# A nanobody against a Clostridium thioredoxin family protein

The target is a thioredoxin family protein from Clostridium, and the sequence used may be a single domain of it.

Target sequence: MMMKITASKEVENLINNEPISIVYFTGTTCMACDVIKEKVSEIIKGYPKVKMGIINGEEEVKLAADYSVFSLPLLILYVDGKESFRASRNFSVLEFTEILDRYYTMMEL

Starting nanobody (VHH): QVQLVESGGGLVQAGGSLRLSCAASGFTSSIRINYWYRQAPGKEREWVAAIRSYEGRTEYADSVKGRFTISRDNAKNTVYLQMNSLKPEDTAVYYCYVVGEDEYWGQGTQVTVSA

Structure prediction before any mutation:
């Protein structure tokens, strides 16, 4: 499930209320952002308990800075409320899927 | 070189069955998860089913639950989609999607269900 996020409270709710969540900072002028977002959305269909929040980092500059996001795109994976992985535009499908699958399996989700 | 070879599509009457296959070769890392997607004319590509390699857990879209079964033959490195009780609404190009060292899409196989 993907949801648009515009407020810090929404990010905190996602991270703390879901066993595994993704916070994805994107931009409207960034073609790589759309490609990576689409790849992640396709992959997480096999992991139905993973939730994803989408933040426009061009519009929500303060929110991006609060999460140490200084370039777009940036994907952050949270497990049990803690950041476990982050990836920039050099996103590796293999690395992301291995880490996600490992945590998903370990948490018996 | 990575190859995905889809087969088993065709024309079938409503209520019939088809079995799709997707044979994978040339991967240098373990395949973690296999998916089927479909796309009907004029519509966005839609997820159908997934199977995770290690525990064999399966997931299905609500529209196909109870009618479709995804399975995998590890010895042949092949994933299957058994489609039963087919409906005209199931008419689409069916794509296999595999995540290994990168993501890979098959070229698709046409399934047509006539009334």
């Amino acid at each position: 499930m993907m949801m648009k996020i515009t407020a810090s409270k929404e990010v905190e709710n996602l991270i703390n209320n879901e066993p595994i969540s993704i916070v994805y900072f994107t931009g409207t002028t960034c073609m790589a952002c759309d490609v990576i977002k689409e790849k992640v959305s396709e992959i997480i269909k096999g992991y139905p308990k993973v939730k994803m929040g989408i933040i426009n980092g061009e519009e929500e500059v303060k929110l991006a800075a609060d999460y140490s996001v200084f370039s777009l795109p940036l994907l952050i994976l949270y497990v049990d409320g803690k950041e476990s992985f982050r990836a920039s535009r050099n996103f590796s499908v293999l690395e992301f899927t291995e880490i996600l699958d490992r945590y998903y399996t370990m948490m018996e989700l | 070189q990575v190859q995905l070879v889809e087969s088993g599509g065709g024309l079938v009457q409503a209520g019939g069955s088809l079995r799709l296959s997707c044979a994978a070769s040339g991967f240098t890392s373990s395949i973690r998860i296999n998916y089927w997607y479909r796309q009907a004319p004029g519509k966005e590509r839609e997820w159908v089913a997934a199977i995770r390699s290690y525990e064999g857990r399966t997931e299905y879209a609500d529209s196909v639950k109870g009618r479709f079964t995804i399975s995998r033959d590890n010895a042949k490195n092949t994933v299957y989609l058994q489609m039963n009780s087919l409906k005209p609404e199931d008419t689409a190009v069916y794509y296999c999607y595999v995540v290994g060292e990168d993501e890979y899409w098959g070229q698709g196989t046409q399934v047509t269900v006539s009334a």

The site lay mainly on two helical stretches of the target, Lys39 to Gly46 and Val93 to Thr105, together with the loop residues Tyr47, Pro48 and Leu109. Numbering is sequential along each chain and follows no antibody scheme.

All structures and effects on binding here are presumably reasonable guesses from computation, and none was measured. Each step made one change to the template, meaning the best design up to that point.

## CDR3 and the edge of CDR2

Step 1 made the change Y97V in CDR3, where the binder's Tyr97 rested against the target's Glu42. In terms of binding the target, Y97V presumably made the binder far inferior to the template. No reliable complex emerged. Valine is probably too short to cover the glutamate side chain as the ring did.

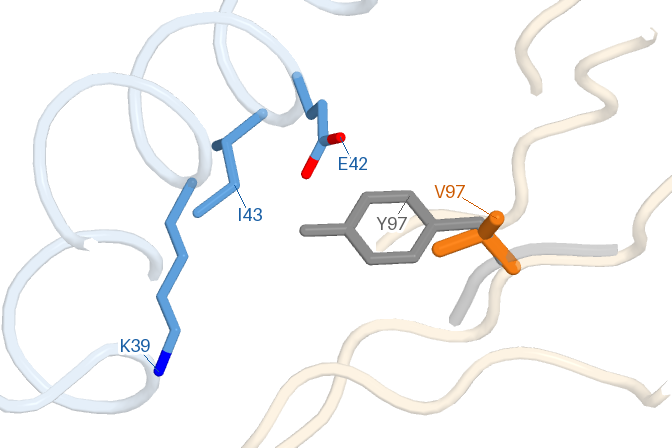
Y97V overlaid on the template's pose near target Lys39, Glu42 and Ile43, with the old side chain gray, the new one orange and target residues blue. In every panel, a dashed line is a polar contact in that particular model; only those that persist from model to model count as bonds in the text.

Step 2 put arginine at the same position beside Glu42, Y97R. Predicted engagement of the target waned sharply, and the binder's placement became uncertain. An opposite charge was not enough, which together with the valine result suggested that the shape of the ring mattered.

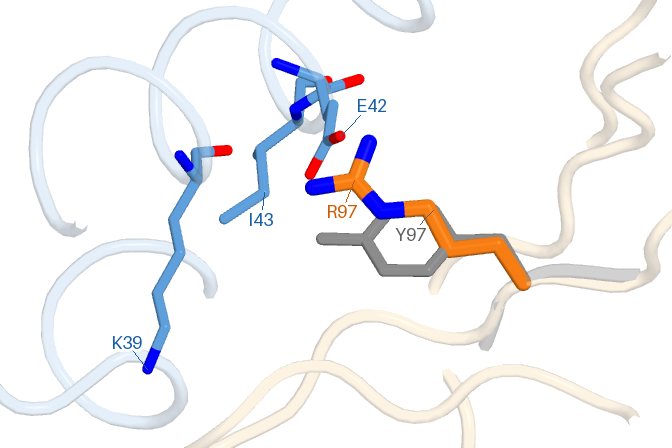
Y97R overlaid on the template's pose, with target Lys39, Glu42 and Ile43.

Step 3 was E101S, at a CDR3 glutamate that only grazed the target's Leu94. Compared with the template, this variant showed a large loss of predicted affinity and had no dependable binding geometry. So faint a contact does not explain the result.

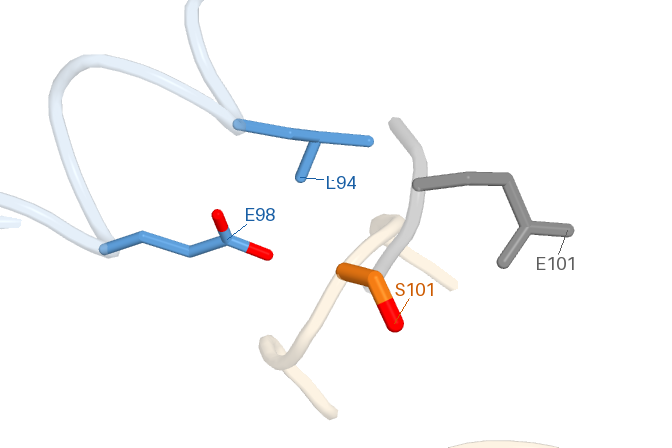
E101S beside target Leu94 and Glu98.

Step 4, E59K, reversed the charge of a CDR2 residue that lay against the target's Pro48. The change presumably left the binder much inferior to the template, with no trustworthy pose. The glutamate had no salt bridge to the target to lose, so the contacts leave the cause unclear.

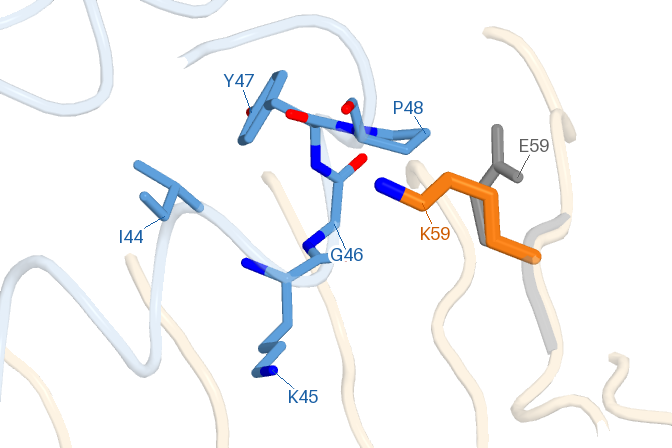
E59K overlaid on the template's pose, with target Lys45, Gly46, Tyr47 and Pro48.

## CDR1 and CDR2 around target Gly46

Step 5 introduced I33S in CDR1, where the binder's Ile33 sat against the target's Gly46 and Tyr47. Modelled engagement fell steeply, and the complex could not be placed with confidence. Glycine leaves the backbone exposed for close packing, and a small polar serine probably could not cover that surface and the neighboring ring.

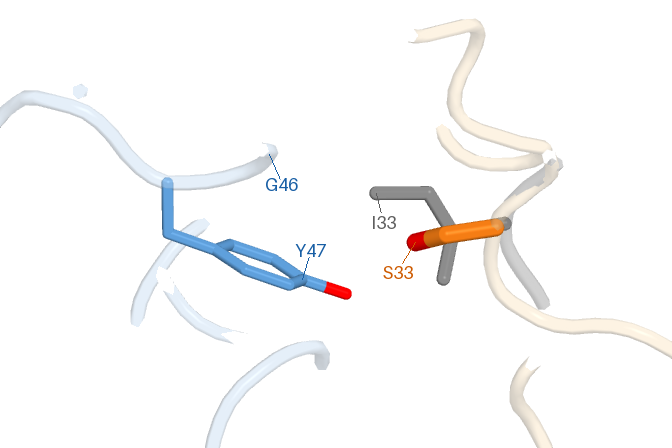
I33S overlaid on the template's pose, with target Gly46 and Tyr47.

Step 6 replaced the same isoleucine over Gly46 and Tyr47 with arginine, I33R. Relative to the template, the binder showed a large drop in expected affinity, again without a settled pose. With both a small polar and a long charged residue faring badly, the position appeared to need a compact hydrophobic group.

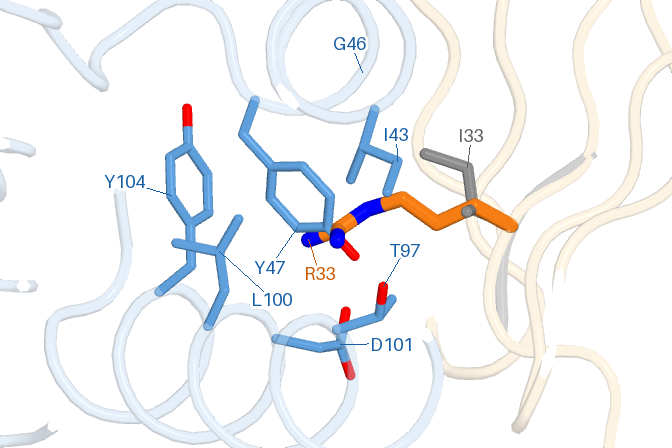
I33R overlaid on the template's pose, with target Gly46, Tyr47, Thr97 and Asp101 among the residues drawn.

Step 7 was Y35F. The binder's Tyr35, in CDR1, hydrogen-bonded to the backbone of target Ile43 and touched Ile43 and Lys45. As a binder, the variant was predicted to be far inferior to the template, and it gave no credible complex. Phenylalanine lacks only the hydroxyl, so the backbone hydrogen bond was probably an important anchor.

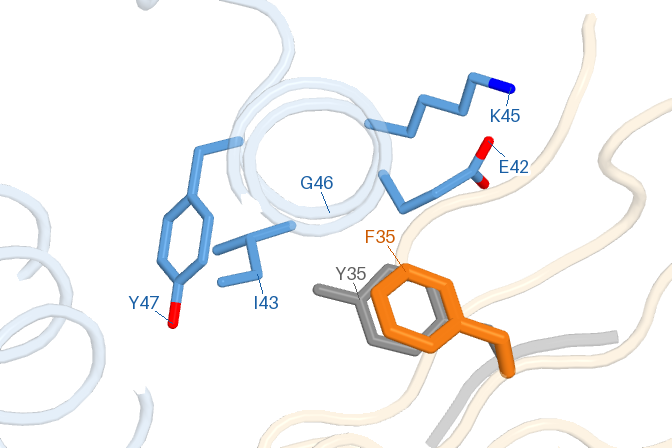
Y35F beside target Ile43, Lys45 and Gly46.

Step 8 made Y54T in CDR2, at a tyrosine with no consistent target contact. Computed engagement weakened clearly. Thr54 just brushed the target's Asp101, the binder's Arg52 lost its hydrogen bond to the backbone of target Gly46, and the binder's Glu55 no longer sat near the like charge of Asp101. The tyrosine may have helped to hold CDR2 in shape.

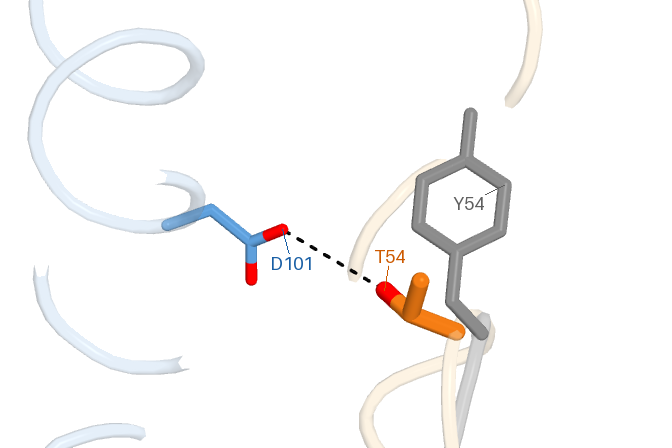
Y54T beside target Asp101.

Step 9, Y35W, enlarged the binder residue that bonded to the backbone of target Ile43. Against the template, predicted affinity suffered a large loss, and no pose was convincing. Tryptophan can donate a hydrogen bond, but its donor sits elsewhere on a bulkier ring and probably could not stand in for the hydroxyl.

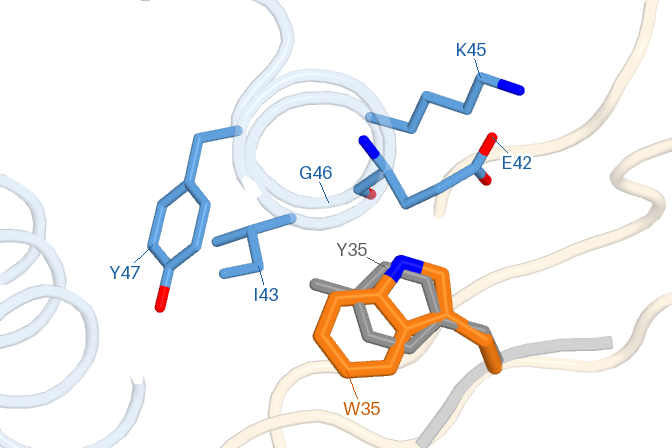
Y35W beside target Glu42, Ile43 and Lys45.

## Binder contacts with target Thr97, Tyr47 and Ile43

Step 10 was V99T in CDR3, where the binder's Val99 leaned on the target's Thr97. The change presumably made the binder far poorer than the template, and its position on the target was unresolved. Threonine nearly matches valine in shape, so the likely cost was putting a hydroxyl where a methyl group had packed.

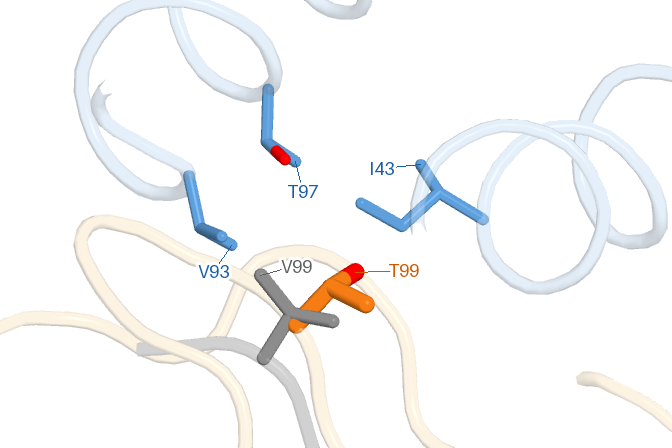
V99T overlaid on the template's pose, with target Ile43, Val93 and Thr97.

Step 11 introduced R52M in CDR2. The binder's Arg52 hydrogen-bonded to the backbone of target Gly46 and lay against Tyr47 and Tyr104. Predicted engagement waned greatly, leaving no reliable arrangement of the two proteins. Methionine keeps much of arginine's length, so the missing charged, hydrogen-bonding tip was the probable cause.

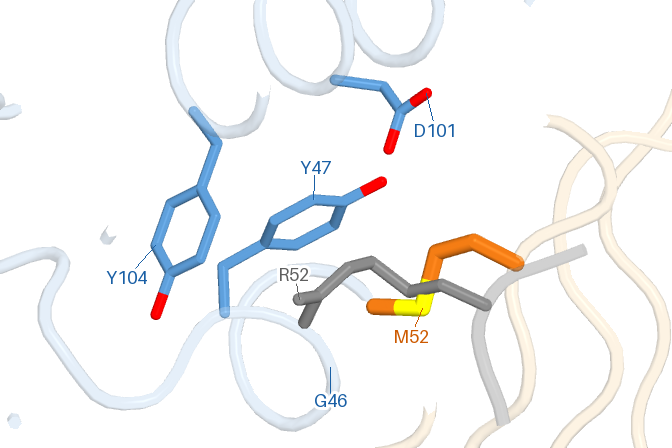
R52M beside target Gly46, Tyr47, Asp101 and Tyr104.

Step 12, Y35T, put a short side chain in place of the tyrosine that met target Ile43 and Lys45. Compared with the template, the variant showed a severe loss of modelled affinity and no well-defined pose. Threonine has a hydroxyl, but probably holds it too far from the target's backbone.

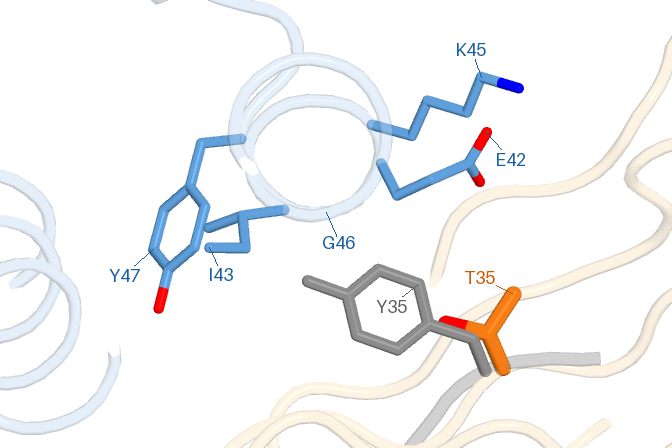
Y35T beside target Ile43, Lys45 and Gly46.

## Charged residues facing the two helices

Step 13 made E103T in CDR3. The binder's Glu103 packed and formed a salt bridge with target Lys39, but also lay close to the like-charged Glu42. In terms of binding the target, E103T presumably made the binder clearly superior to the template, and it was carried forward. Thr103 settled against the target's Ile43 and Val93, while the binder's Arg52 lost its bond to the Gly46 backbone. Relief of charge repulsion and new nonpolar contact probably outweighed the lost salt bridge.

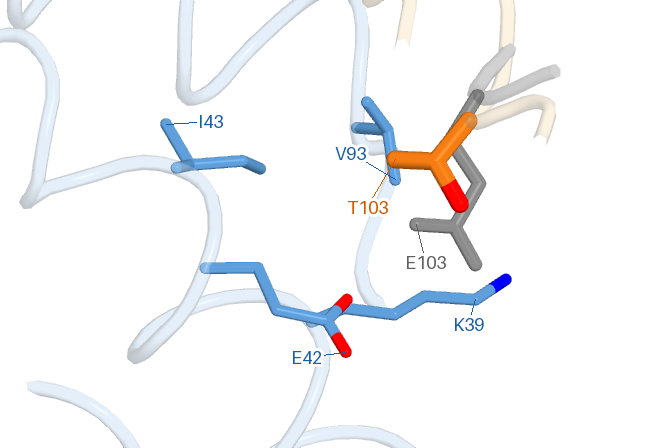
E103T beside target Lys39, Glu42, Ile43 and Val93.

Step 14 added R32L in CDR1 to the E103T template, where the binder's Arg32 lay across target Thr97 and Glu98 and made a salt bridge with the latter. Predicted engagement intensified greatly, and the double variant became the template. Leu32 kept both packing contacts without the charge pair. Exposed salt bridges often contribute little, and leucine may have covered the carbon atoms of these side chains at a lower cost in desolvation and flexibility.

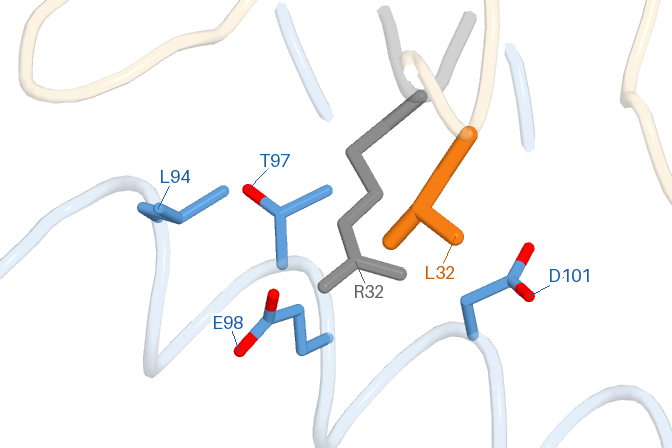
R32L beside target Leu94, Thr97, Glu98 and Asp101.

## CDR2, CDR1 and CDR3 across the helical face

Step 15 applied R52M to the template carrying E103T and R32L. Here the binder's Arg52 touched target Tyr47, formed a salt bridge and a backbone hydrogen bond with Asp101, and hydrogen-bonded to Thr105. In comparison to the template, the variant showed a large loss of predicted affinity.

Met52 only packed against Gly46 and Tyr47, and its neighbors shifted. The binder's Arg57 left the backbone of target Leu109 to pair with Asp101 and touch Tyr104. Binder Ile33 traded target Gly46 for Thr97, and binder Tyr54 lost its contact with target Thr105. As in step 11, arginine's polar tip appeared to matter, and the substitute salt bridge did not make up for it.

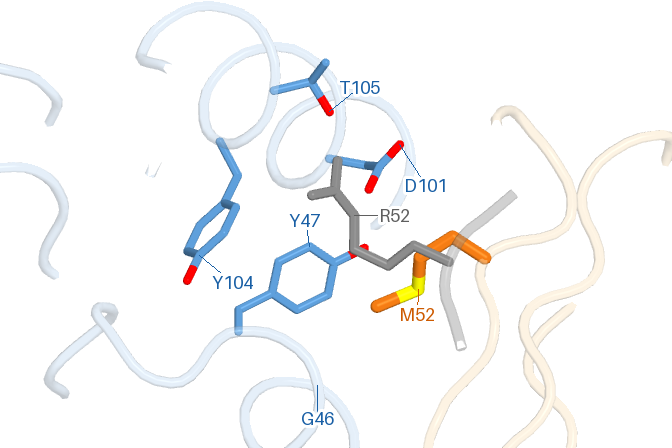
R52M beside target Gly46, Tyr47, Asp101 and Thr105.

Step 16 was Y35H, at the tyrosine that still packed against target Ile43 and bonded to its backbone. The change presumably made the binder clearly inferior to the template. His35 touched Lys45 instead and lacked the hydrogen bond, and the binder's Thr103 lost a contact it had by then made with target Lys39. All the replacements at position 35 pointed to a need for a hydroxyl at tyrosine's reach. This loss was milder than the others, though it arose on a different template.

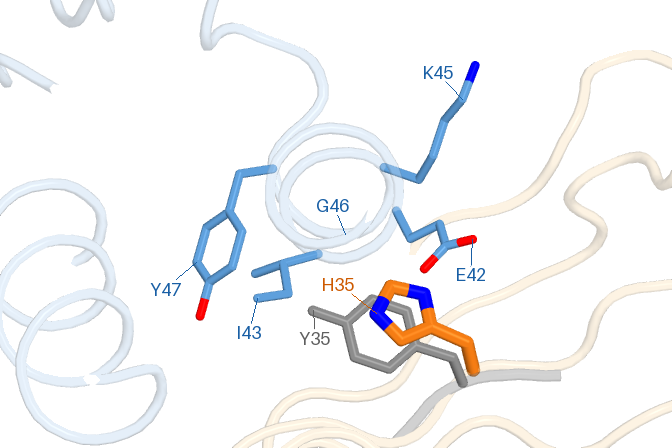
Y35H beside target Glu42, Ile43 and Lys45.

Step 17 made V99E, where the binder's Val99 now nestled among target Ile43, Val93 and Thr97. Expected engagement dropped sharply, and no reliable complex was obtained. Burying a carboxylate in this largely nonpolar patch would be costly, consistent with the earlier result for threonine.

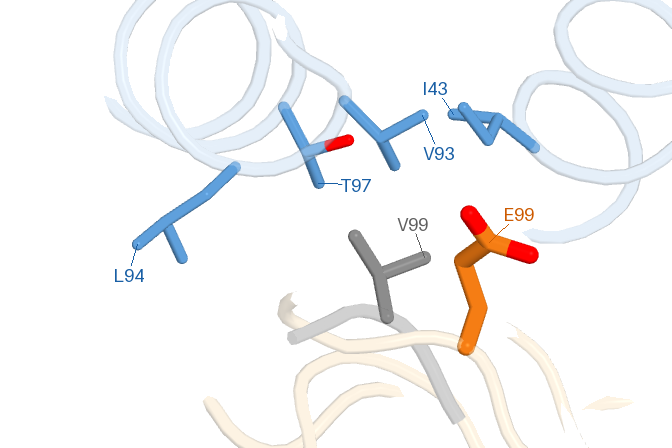
V99E beside target Ile43, Val93, Leu94 and Thr97.

## The resulting interface

The best design carried R32L and E103T. It was predicted to bind far better than the starting nanobody, and its interface was modelled with confidence.

Final sequence: QVQLVESGGGLVQAGGSLRLSCAASGFTSSILINYWYRQAPGKEREWVAAIRSYEGRTEYADSVKGRFTISRDNAKNTVYLQMNSLKPEDTAVYYCYVVGEDTYWGQGTQVTVSA

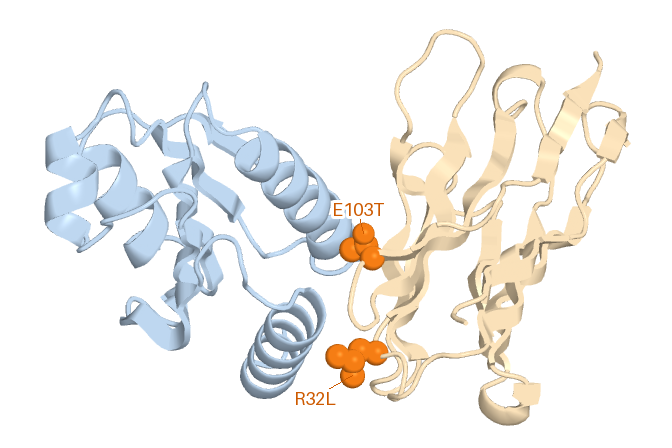
The whole final complex, with the target pale blue, the binder pale orange and the side chains changed from the start shown as orange spheres.

## What this target wants from a binder

The predictions favored nonpolar packing held in place by a few well-aimed polar groups. On the binder, that meant leucine at 32 over target Thr97 and Glu98, isoleucine at 33 over Gly46 and Tyr47, and valine at 99 among Ile43, Val93 and Thr97. Position 103 did better with a small neutral threonine, which ended up against Lys39 and Val93. In the final model, the binder's Asp102 supplied a salt bridge to Lys39.

The favored polar anchors were binder Tyr35, bonded to the backbone of target Ile43, binder Arg52, paired with Asp101 and Thr105, and binder Tyr97, which packed against and hydrogen-bonded to Glu42. The binder's framework residues Tyr37 and Trp105 also met Glu42, and Trp47 met Lys45, but none of these was varied.

The predictions argued against polar or charged residues at binder positions 33 and 99, any of the tested substitutes for Tyr35, Arg52 or Tyr97, and probably an acid close to target Glu42. They also favored keeping the binder's Tyr54, Glu59 and Glu101 despite their modest contacts. Salt bridges alone were a poor guide, since both predicted gains came from replacing a residue that made one.